Designing a Minibinder for a Bacterial SDR Family Oxidoreductase

Target sequence: MQDSPDDIAVNLRGTINVTETYAFTGDGLAARPAPRVRAVVNVGSASGHTGSEFPEYAASKGGVIAYTRNVANRLAPQATCNSVDPGGVLTELNRCVMDDEAMWGRIMELTPLRRWATPGEIAEWIYFVAVTNRFMTGQNLLIDGGEAGRAEFVWPTE

Starting binder, the first template: DDDDREFEVIVVATTDDDDDDDVTAVFILRKRGGRITITAKVADDDDDISAVLEFSSDSWVKITEAILAFRSSGELEFEDGGELRLLRLLS

This is the structural model for those sequences.
Amino acid sequence: MQDSPDDIAVNLRGTINVTETYAFTGDGLAARPAPRVRAVVNVGSASGHTGSEFPEYAASKGGVIAYTRNVANRLAPQATCNSVDPGGVLTELNRCVMDDEAMWGRIMELTPLRRWATPGEIAEWIYFVAVTNRFMTGQNLLIDGGEAGRAEFVWPTE
Amino acid sequence: DDDDREFEVIVVATTDDDDDDDVTAVFILRKRGGRITITAKVADDDDDISAVLEFSSDSWVKITEAILAFRSSGELEFEDGGELRLLRLLS
Repeated sequence: MQDSPDDIAVNLRGTINVTETYAFTGDGLAARPAPRVRAVVNVGSASGHTGSEFPEYAASKGGVIAYTRNVANRLAPQATCNSVDPGGVLTELNRCVMDDEAMWGRIMELTPLRRWATPGEIAEWIYFVAVTNRFMTGQNLLIDGGEAGRAEFVWPTE
Repeated sequence: DDDDREFEVIVVATTDDDDDDDVTAVFILRKRGGRITITAKVADDDDDISAVLEFSSDSWVKITEAILAFRSSGELEFEDGGELRLLRLLS
């Protein structure tokens, strides 16, 4: 994983550009007579909450978190906008990490629930946020098994 | 499918790794009855649409799993009629 100057251009500006086009212009979601349920969901990342080791990646994901609130305010009352910000997800591309027992063991020590999410359970969260939910908007749901909220305290000693 | 709610949902996802192939995609999901229609549009950093795909599915989970896999690979894979399709959306 490498830090890239293009992260801001693709992650943040790309998100802004497609959302402005397909939610707000012309035949966009904001302009239409209401279907029963309308929503925008940004798929973010736990790194937008934690700041990760890669500064431009972290900044771009953090920008998406802030932009979610901007969109939510502009879509209300017609539609909601929220983000689903997963931690580790058991995708096929992550198989090499899962097969490395030492690395996986360390990841599990850093994850309070001792597992990563399945893609299916993240999909169910996106469904809830987009379709079932009628009242939550402008929120950023960190769904990471506790990874980002974990703290290691070194209490002061004499 | 007992869920009769009609919806229009826009899912925005950006590839999740830090390489030269990063793209942003928008997935417009519409439900009008038992199937979900998906329009996927992929844009580069100049806002040029590099791919447009339309397909349908009765499975929210399968559609969303494909979106999550897209975040990891930059490629949209979707099973269509029992066949796995690997679609590279980058030019």

All structures and binding effects described here are computed, not measured.

1. Problem: Binder Asp4 has no steady partner, Lys41 rests on target Tyr22, and Leu68 on target Pro119 and Ile122. What follows from swapping Asp4 to Ile, Lys41 to Ala and Leu68 to Asn? Solution: Predicted binding is greatly reduced, and no reliable pose emerges. Lost nonpolar packing may contribute, but the swaps cannot be separated.

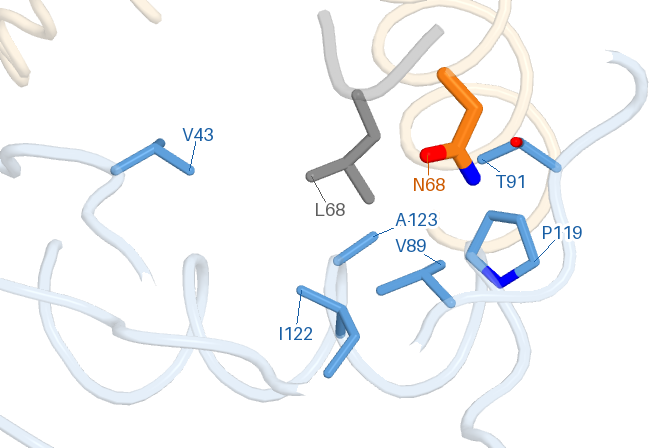
Leu68 to Asn, overlaid on the template's pose near target Pro119 and Ile122, with the old side chain gray, the new one orange and target residues blue. Only one of the repeated predictions is pictured each time, with dashes for its possible hydrogen bonds; a bond that most other predictions lack is treated as absent in the text.

2. Problem: Binder Ala43 grazes target Val18, and Asp45 lies near the like-charged target Asp6. What do Ala43 to Glu and Asp45 to Glu achieve? Solution: Predicted binding is essentially unchanged, so the template stays. Glu43 lies against target Val18, while Glu45 has no steady partner. Neither acid finds a complementary charge, which may explain the indifference.

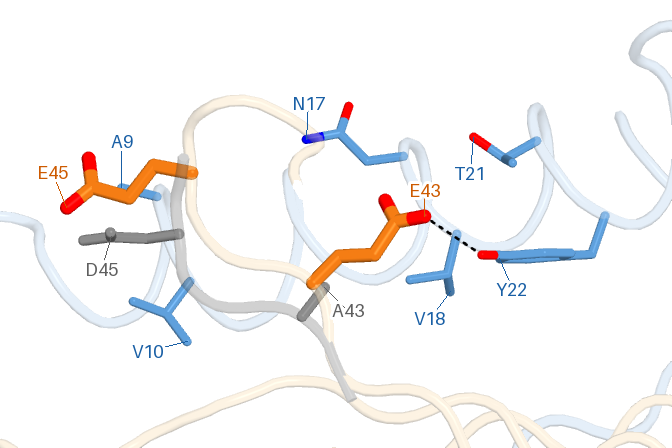
Ala43 to Glu and Asp45 to Glu, near target Asn17 and Val18.

3. Problem: In the binder's first strand, Phe7 covers target Val37 and Val131, and Val12 meets target Thr15 and Val18. Loop residue Asp19 brushes target Ser4. How do Phe7 to Leu, Val12 to Leu and Asp19 to Glu fare? Solution: The design's predicted binding is sharply reduced. Leu7 keeps only target Val131, Leu12 turns to target Thr19 and Asn42, and Glu19 is unpartnered. Binder Glu8 also loses its backbone bond to target Val37, suggesting loosened strand pairing.

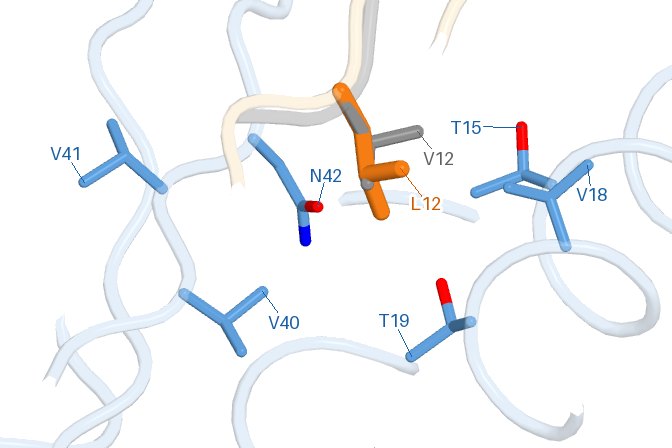
Val12 to Leu, among target Thr15, Val18, Thr19 and Asn42.

4. Problem: Binder Asp16 hydrogen-bonds to target Tyr57, Asp22 touches target Val10 near Asp7, and Val26 sits on target Val18 and Tyr22. What comes of Asp16 to Phe, Asp22 to Met and Val26 to Ser? Solution: Predicted binding is strongly reduced. Met22 reaches target Tyr57, but Phe16 finds no steady contact and Ser26 keeps only target Val18. The lost hydrogen bond and thinner nonpolar cover may both matter.

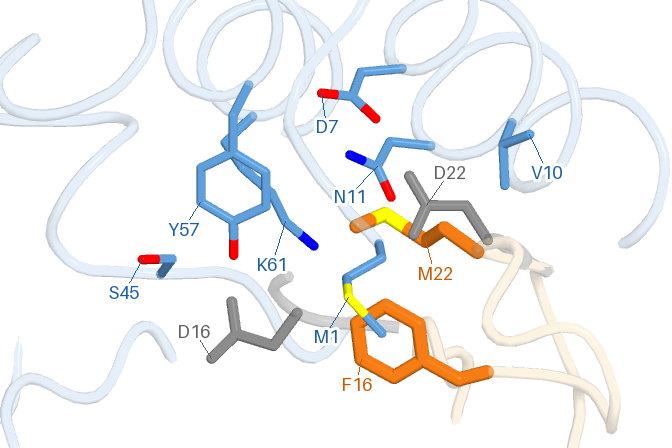
Asp22 to Met and Asp16 to Phe, near target Val10 and Tyr57.

5. Problem: Binder Asp4 is free of steady contacts, while Val9 leans on target Ala130. What happens with Asp4 to His and Val9 to Ser? Solution: A large reduction in predicted binding comes with a shifted pose. His4 stays unpartnered, Ser9 lands by target Asn11, and binder contacts with target Val37 and Val131 are lost. Serine, small and polar, probably anchors the strand less well than valine.

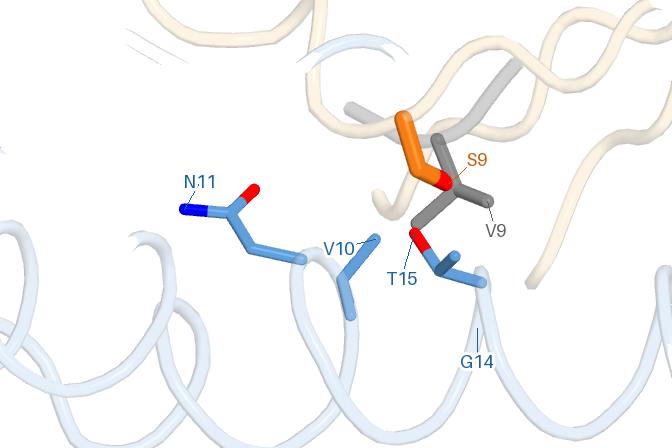
Val9 to Ser near target Asn11, with the old binder overlaid on the new pose.

6. Problem: Binder Phe7 spans target Val37 and Val131, Asp16 bonds to target Tyr57, and Asp22 touches target Val10. Where do Phe7 to Leu, Asp16 to Val and Asp22 to Glu lead? Solution: Predicted binding is much reduced, and the binder moves. Leu7 again lacks target Val37, Val16 cannot make the side-chain hydrogen bond, and Glu22 meets target Asn11. The overlap with designs 3 and 4 casts suspicion on losing the ring or Asp16, without isolating either.

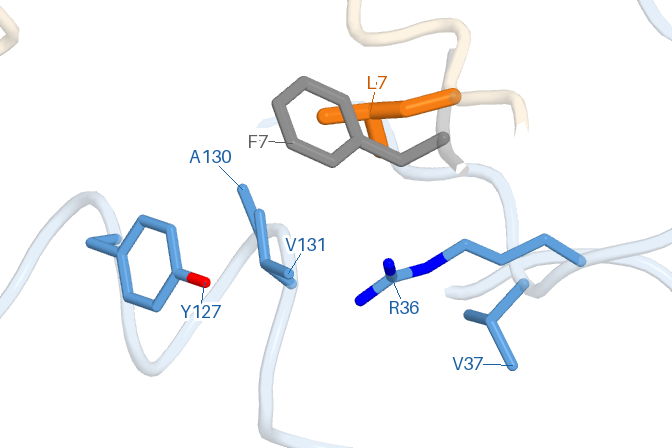
Phe7 to Leu, beside target Val37 and Val131.

7. Problem: Binder Glu8 forms a salt bridge with target Arg32 and backbone bonds with target Val37 and Ala39. In the binder's helix, Glu65 touches target Pro119 and Gly120, and Leu68 target Pro119 and Ile122. What about Glu8 to Met, Glu65 to Gln and Leu68 to Val? Solution: Predicted binding is severely reduced, with no trustworthy pose. Methionine cannot form the salt bridge, one plausible cause among three.

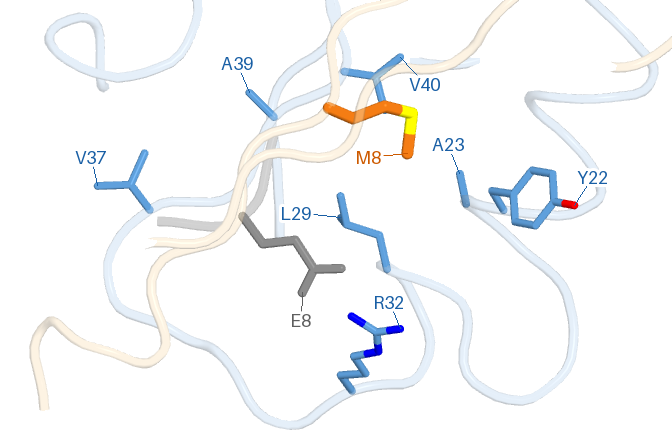
Glu8 to Met, overlaid on the template's pose near target Arg32 and Val37.

8. Problem: Binder Ile10 nestles among target Tyr22, Ala23, Leu29 and Val40, and Val12 against target Thr15 and Val18. Arg71 touches target Val43 and bonds to the Gly44 backbone, near the like-charged target Lys61. How do Ile10 to Met, Val12 to Ile and Arg71 to Ala compare? Solution: Predicted binding is about unchanged, and the template stands. Met10 and Ile12 preserve the packing and backbone bonds, while Ala71 loses touch. Relief from charge repulsion may offset that loss.

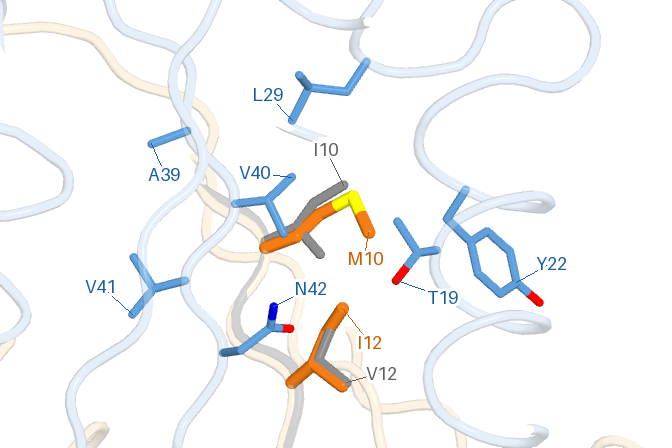
Ile10 to Met and Val12 to Ile, near target Tyr22, Leu29 and Val40.

9. Problem: Binder Arg5 lies on target Val131, Lys41 on target Tyr22, and Asp45 near target Asp6. What results from Arg5 to Val, Lys41 to Leu and Asp45 to Trp? Solution: These swaps leave predicted binding practically unchanged and are not kept. Leu41 still meets target Tyr22, suggesting that carbon packing matters there more than charge. Val5 only skims target Val37 and Val131, and Trp45 target Arg13 and Asn17.

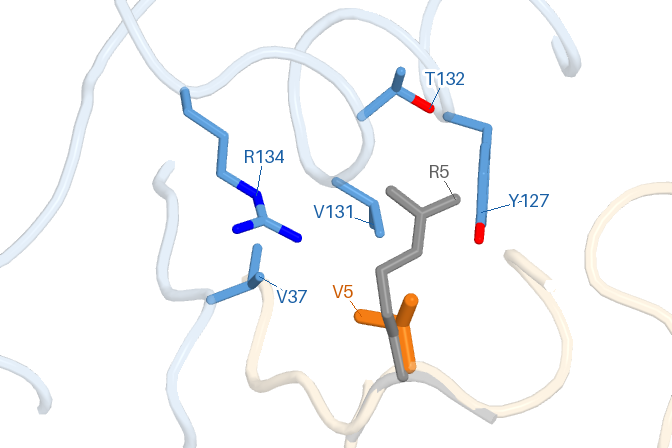
Arg5 to Val, near target Val37 and Val131.

10. Problem: Binder Asp3 hydrogen-bonds to target Tyr127, and Leu68 contacts target Pro119 and Ile122. What is the effect of Asp3 to Glu and Leu68 to Thr? Solution: Predicted binding stays much the same, as does the template. Glu3 drops the bond, and Thr68 touches target Thr91 instead. Leucine thus seems dispensable here, pointing toward the other swaps in designs 1 and 7, although asparagine and valine may behave differently.

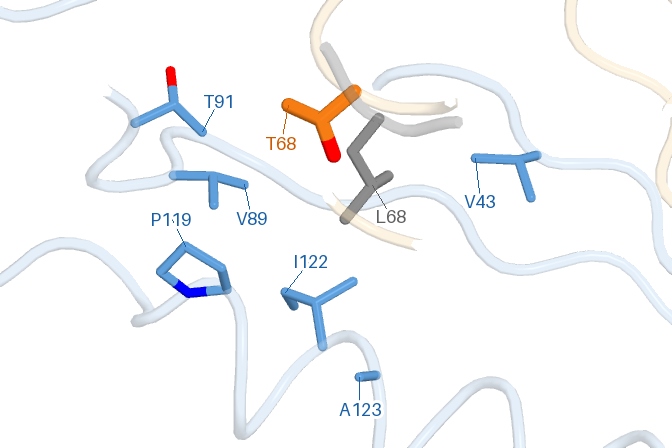
Leu68 to Thr, among target Thr91, Pro119 and Ile122.

11. Problem: Binder Glu8 pairs with target Arg32, Val23 grazes target Val10, and Lys41 rests on target Tyr22. How does the design respond to Glu8 to Tyr, Val23 to Asp and Lys41 to Arg? Solution: The pose shifts and predicted binding is heavily reduced. Arg41 adds a hydrogen bond to target Tyr22, and Asp23 is unpartnered. Tyr8 touches target Val37 but lacks the salt bridge and backbone bonds, suggesting that the acid helps align the strand.

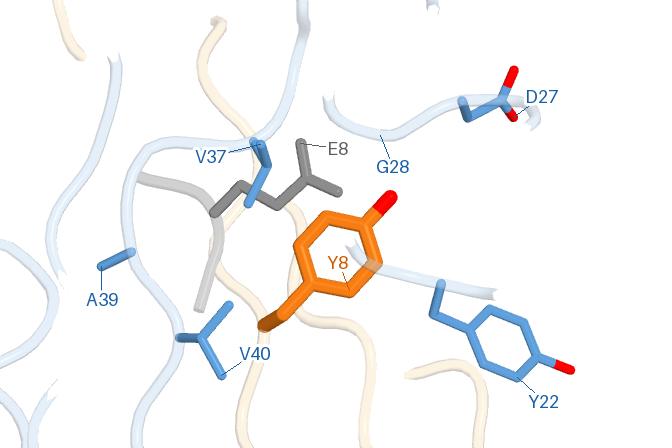
Glu8 to Tyr near target Val37, with the old binder overlaid on the new pose.

12. Problem: Binder Ala13 brushes target Val43, while Arg71 contacts it and bonds to the target Gly44 backbone. What do Ala13 to Gly and Arg71 to Lys do? Solution: Predicted binding is reduced. Gly13 loses contact, and Lys71 keeps target Val43 but not the bond. Since design 8 tolerates losing that bond, the likelier causes are glycine loosening the strand or lysine retaining the repulsion from target Lys61 with less in return.

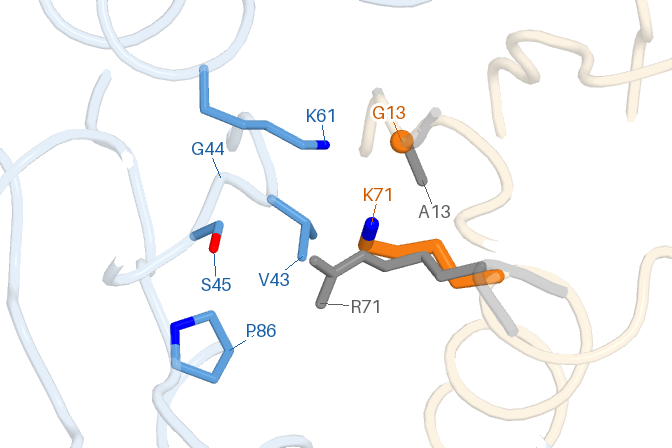
Arg71 to Lys and Ala13 to Gly, near target Val43, Gly44 and Lys61.

13. Problem: Binder Val11 only just reaches target Val41 and Val43, and Ser72 in the helix touches target Leu93. What follows from Val11 to Leu and Ser72 to Glu? Solution: Predicted binding is improved, and this design becomes the template. Leu11 settles against target Val41 and Ile126, while Glu72 hydrogen-bonds to target Thr91 and Asn94. The longer side chains probably close one nonpolar and one polar gap, though their shares are unknown.

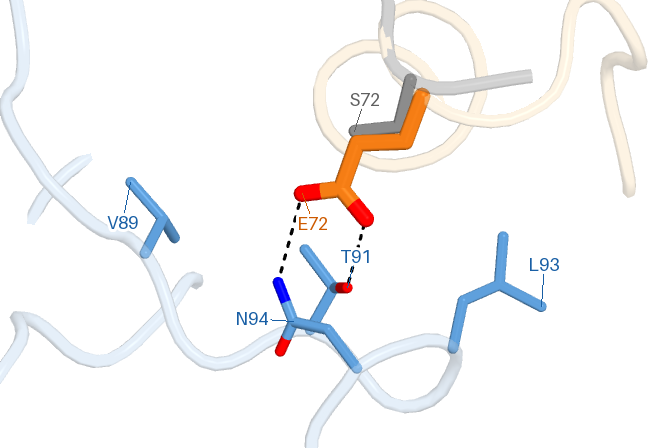
Ser72 to Glu, beside target Thr91, Leu93 and Asn94.

14. Problem: In this template, Phe7 covers target Val37 and Val131, Glu8 forms salt bridges with target Arg32 and Arg36, and Ala51 has no steady partner. How do Phe7 to Tyr, Glu8 to Asp and Ala51 to Glu fare? Solution: Predicted binding is effectively unchanged, so the template remains. Tyr7 keeps both valines, Asp8 keeps target Arg36 and the backbone bonds, and Glu51 stays unpartnered. Retaining a ring and an acid appears sufficient.

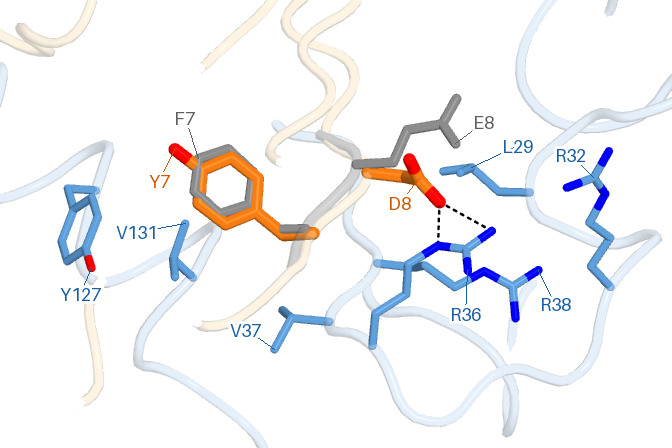
Glu8 to Asp and Phe7 to Tyr, near target Arg36, Val37 and Val131.

15. Problem: Binder Ile10 sits among target Tyr22, Ala23, Leu29 and Val40, Leu11 on target Val41 and Ile126, and Thr14 on target Asn11. What happens with Ile10 to Leu, Leu11 to Tyr and Thr14 to Val? Solution: Predicted binding is greatly reduced. All three keep their partners and Tyr11 adds target Val43, so these contacts do not explain the drop. Binder Thr64 loses target Ile126, hinting that the ring crowds the helix.

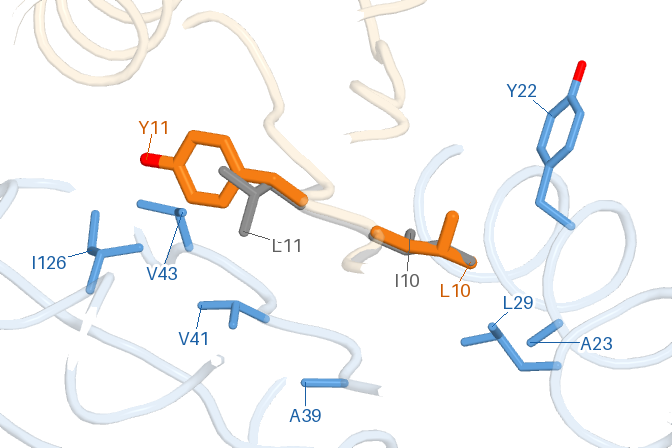
Ile10 to Leu and Leu11 to Tyr, near target Tyr22, Val41 and Ile126.

16. Problem: Binder Ala51 makes no steady contact, and Thr64 touches target Ala123 and Ile126. What comes of Ala51 to Glu and Thr64 to Ala? Solution: With predicted binding nearly unchanged, neither swap is kept. Glu51 remains unpartnered and Ala64 retains only target Ala123. The Ile126 contact seems expendable, so its loss alone is unlikely to explain design 15.

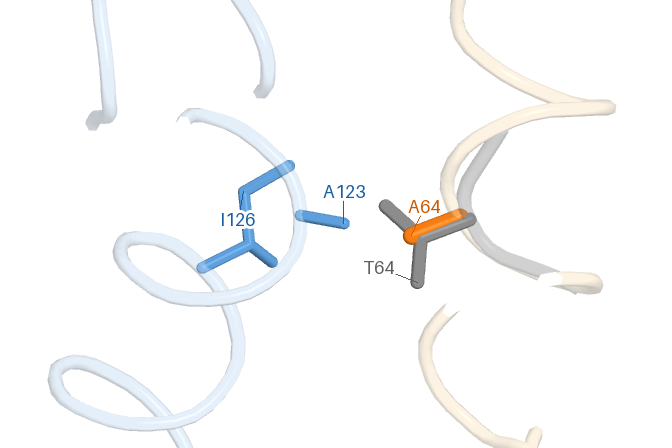
Thr64 to Ala, beside target Ala123 and Ile126.

17. Problem: Binder Glu6 makes a backbone bond with target Val37, Glu8 pairs with target Arg32 and Arg36, and Glu65 touches target Pro119 and bonds to the Gly120 backbone. What about Glu6 to Val, Glu8 to Tyr and Glu65 to Arg? Solution: Predicted binding is steeply reduced, and the pose is uncertain. Every design lacking an acid at position 8 shares this large drop, implicating the salt bridge, though other swaps always accompany it.

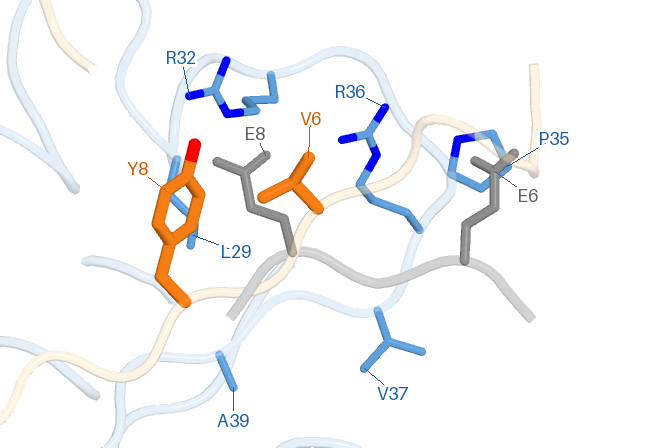
Glu8 to Tyr and Glu6 to Val, overlaid on the template's pose near target Arg32 and Arg36.

18. Problem: Binder Phe7 contacts target Val37 and Val131, Glu8 target Arg32 and Arg36, and Thr14 target Asn11. Where do Phe7 to Tyr, Glu8 to Asp and Thr14 to Asn lead? Solution: Predicted binding is improved, making this the template. Tyr7 and Asp8 behave much as in design 14, while Asn14 keeps target Asn11 and adds a hydrogen bond to target Thr15. That comparison points to Asn14, although it is never tried alone.

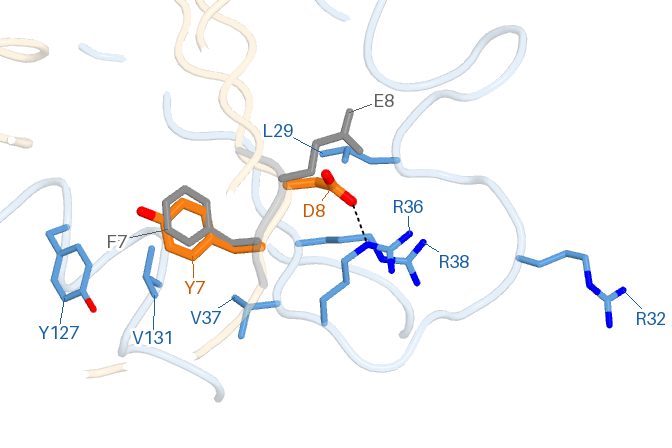
Glu8 to Asp and Phe7 to Tyr, beside target Arg36, Val37 and Val131.

Design 18 is the best overall, carrying Phe7 to Tyr, Glu8 to Asp, Val11 to Leu, Thr14 to Asn and Ser72 to Glu. Its interface is modelled with confidence, and its predicted binding is improved over the start.

Final sequence: DDDDREYDVILVANTDDDDDDDVTAVFILRKRGGRITITAKVADDDDDISAVLEFSSDSWVKITEAILAFRESGELEFEDGGELRLLRLLS

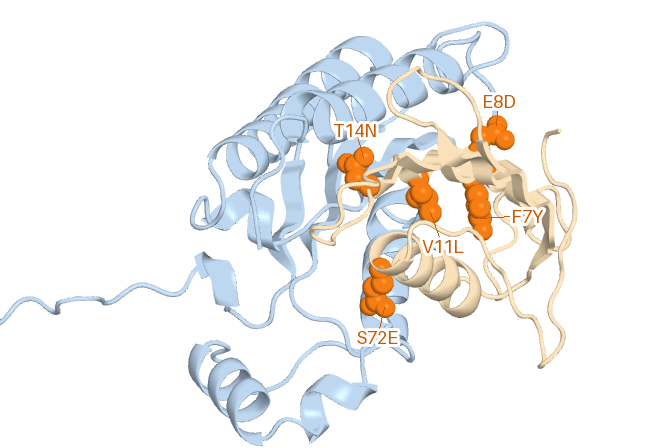
The final complex, with the target pale blue, the binder pale orange and side chains that differ from the start as orange spheres.

The predictions favor a binder strand whose backbone pairs with target Val37, Ala39, Val41 and Val43. Along it, they favor an aromatic ring at binder position 7 over target Val37 and Val131, an acid at 8 facing the target's arginines, and moderately sized nonpolar side chains from 9 to 12, including Leu11 against target Val41 and Ile126. Polar reach appears useful further along, with Asn14 bonding to target Thr15, Asp16 to target Tyr57, and the helix's Glu72 to target Thr91 and Asn94. Nonpolar cover for target Val18 and Tyr22 also seems worth keeping, while binder positions 45, 51 and 64 look permissive.

The predictions disfavor designs that remove the ring at 7, the acid at 8 or Asp16, put serine at 9 or 26, enlarge 11 to tyrosine, or place glycine at 13. Each of these warnings comes from combined swaps and remains an inference.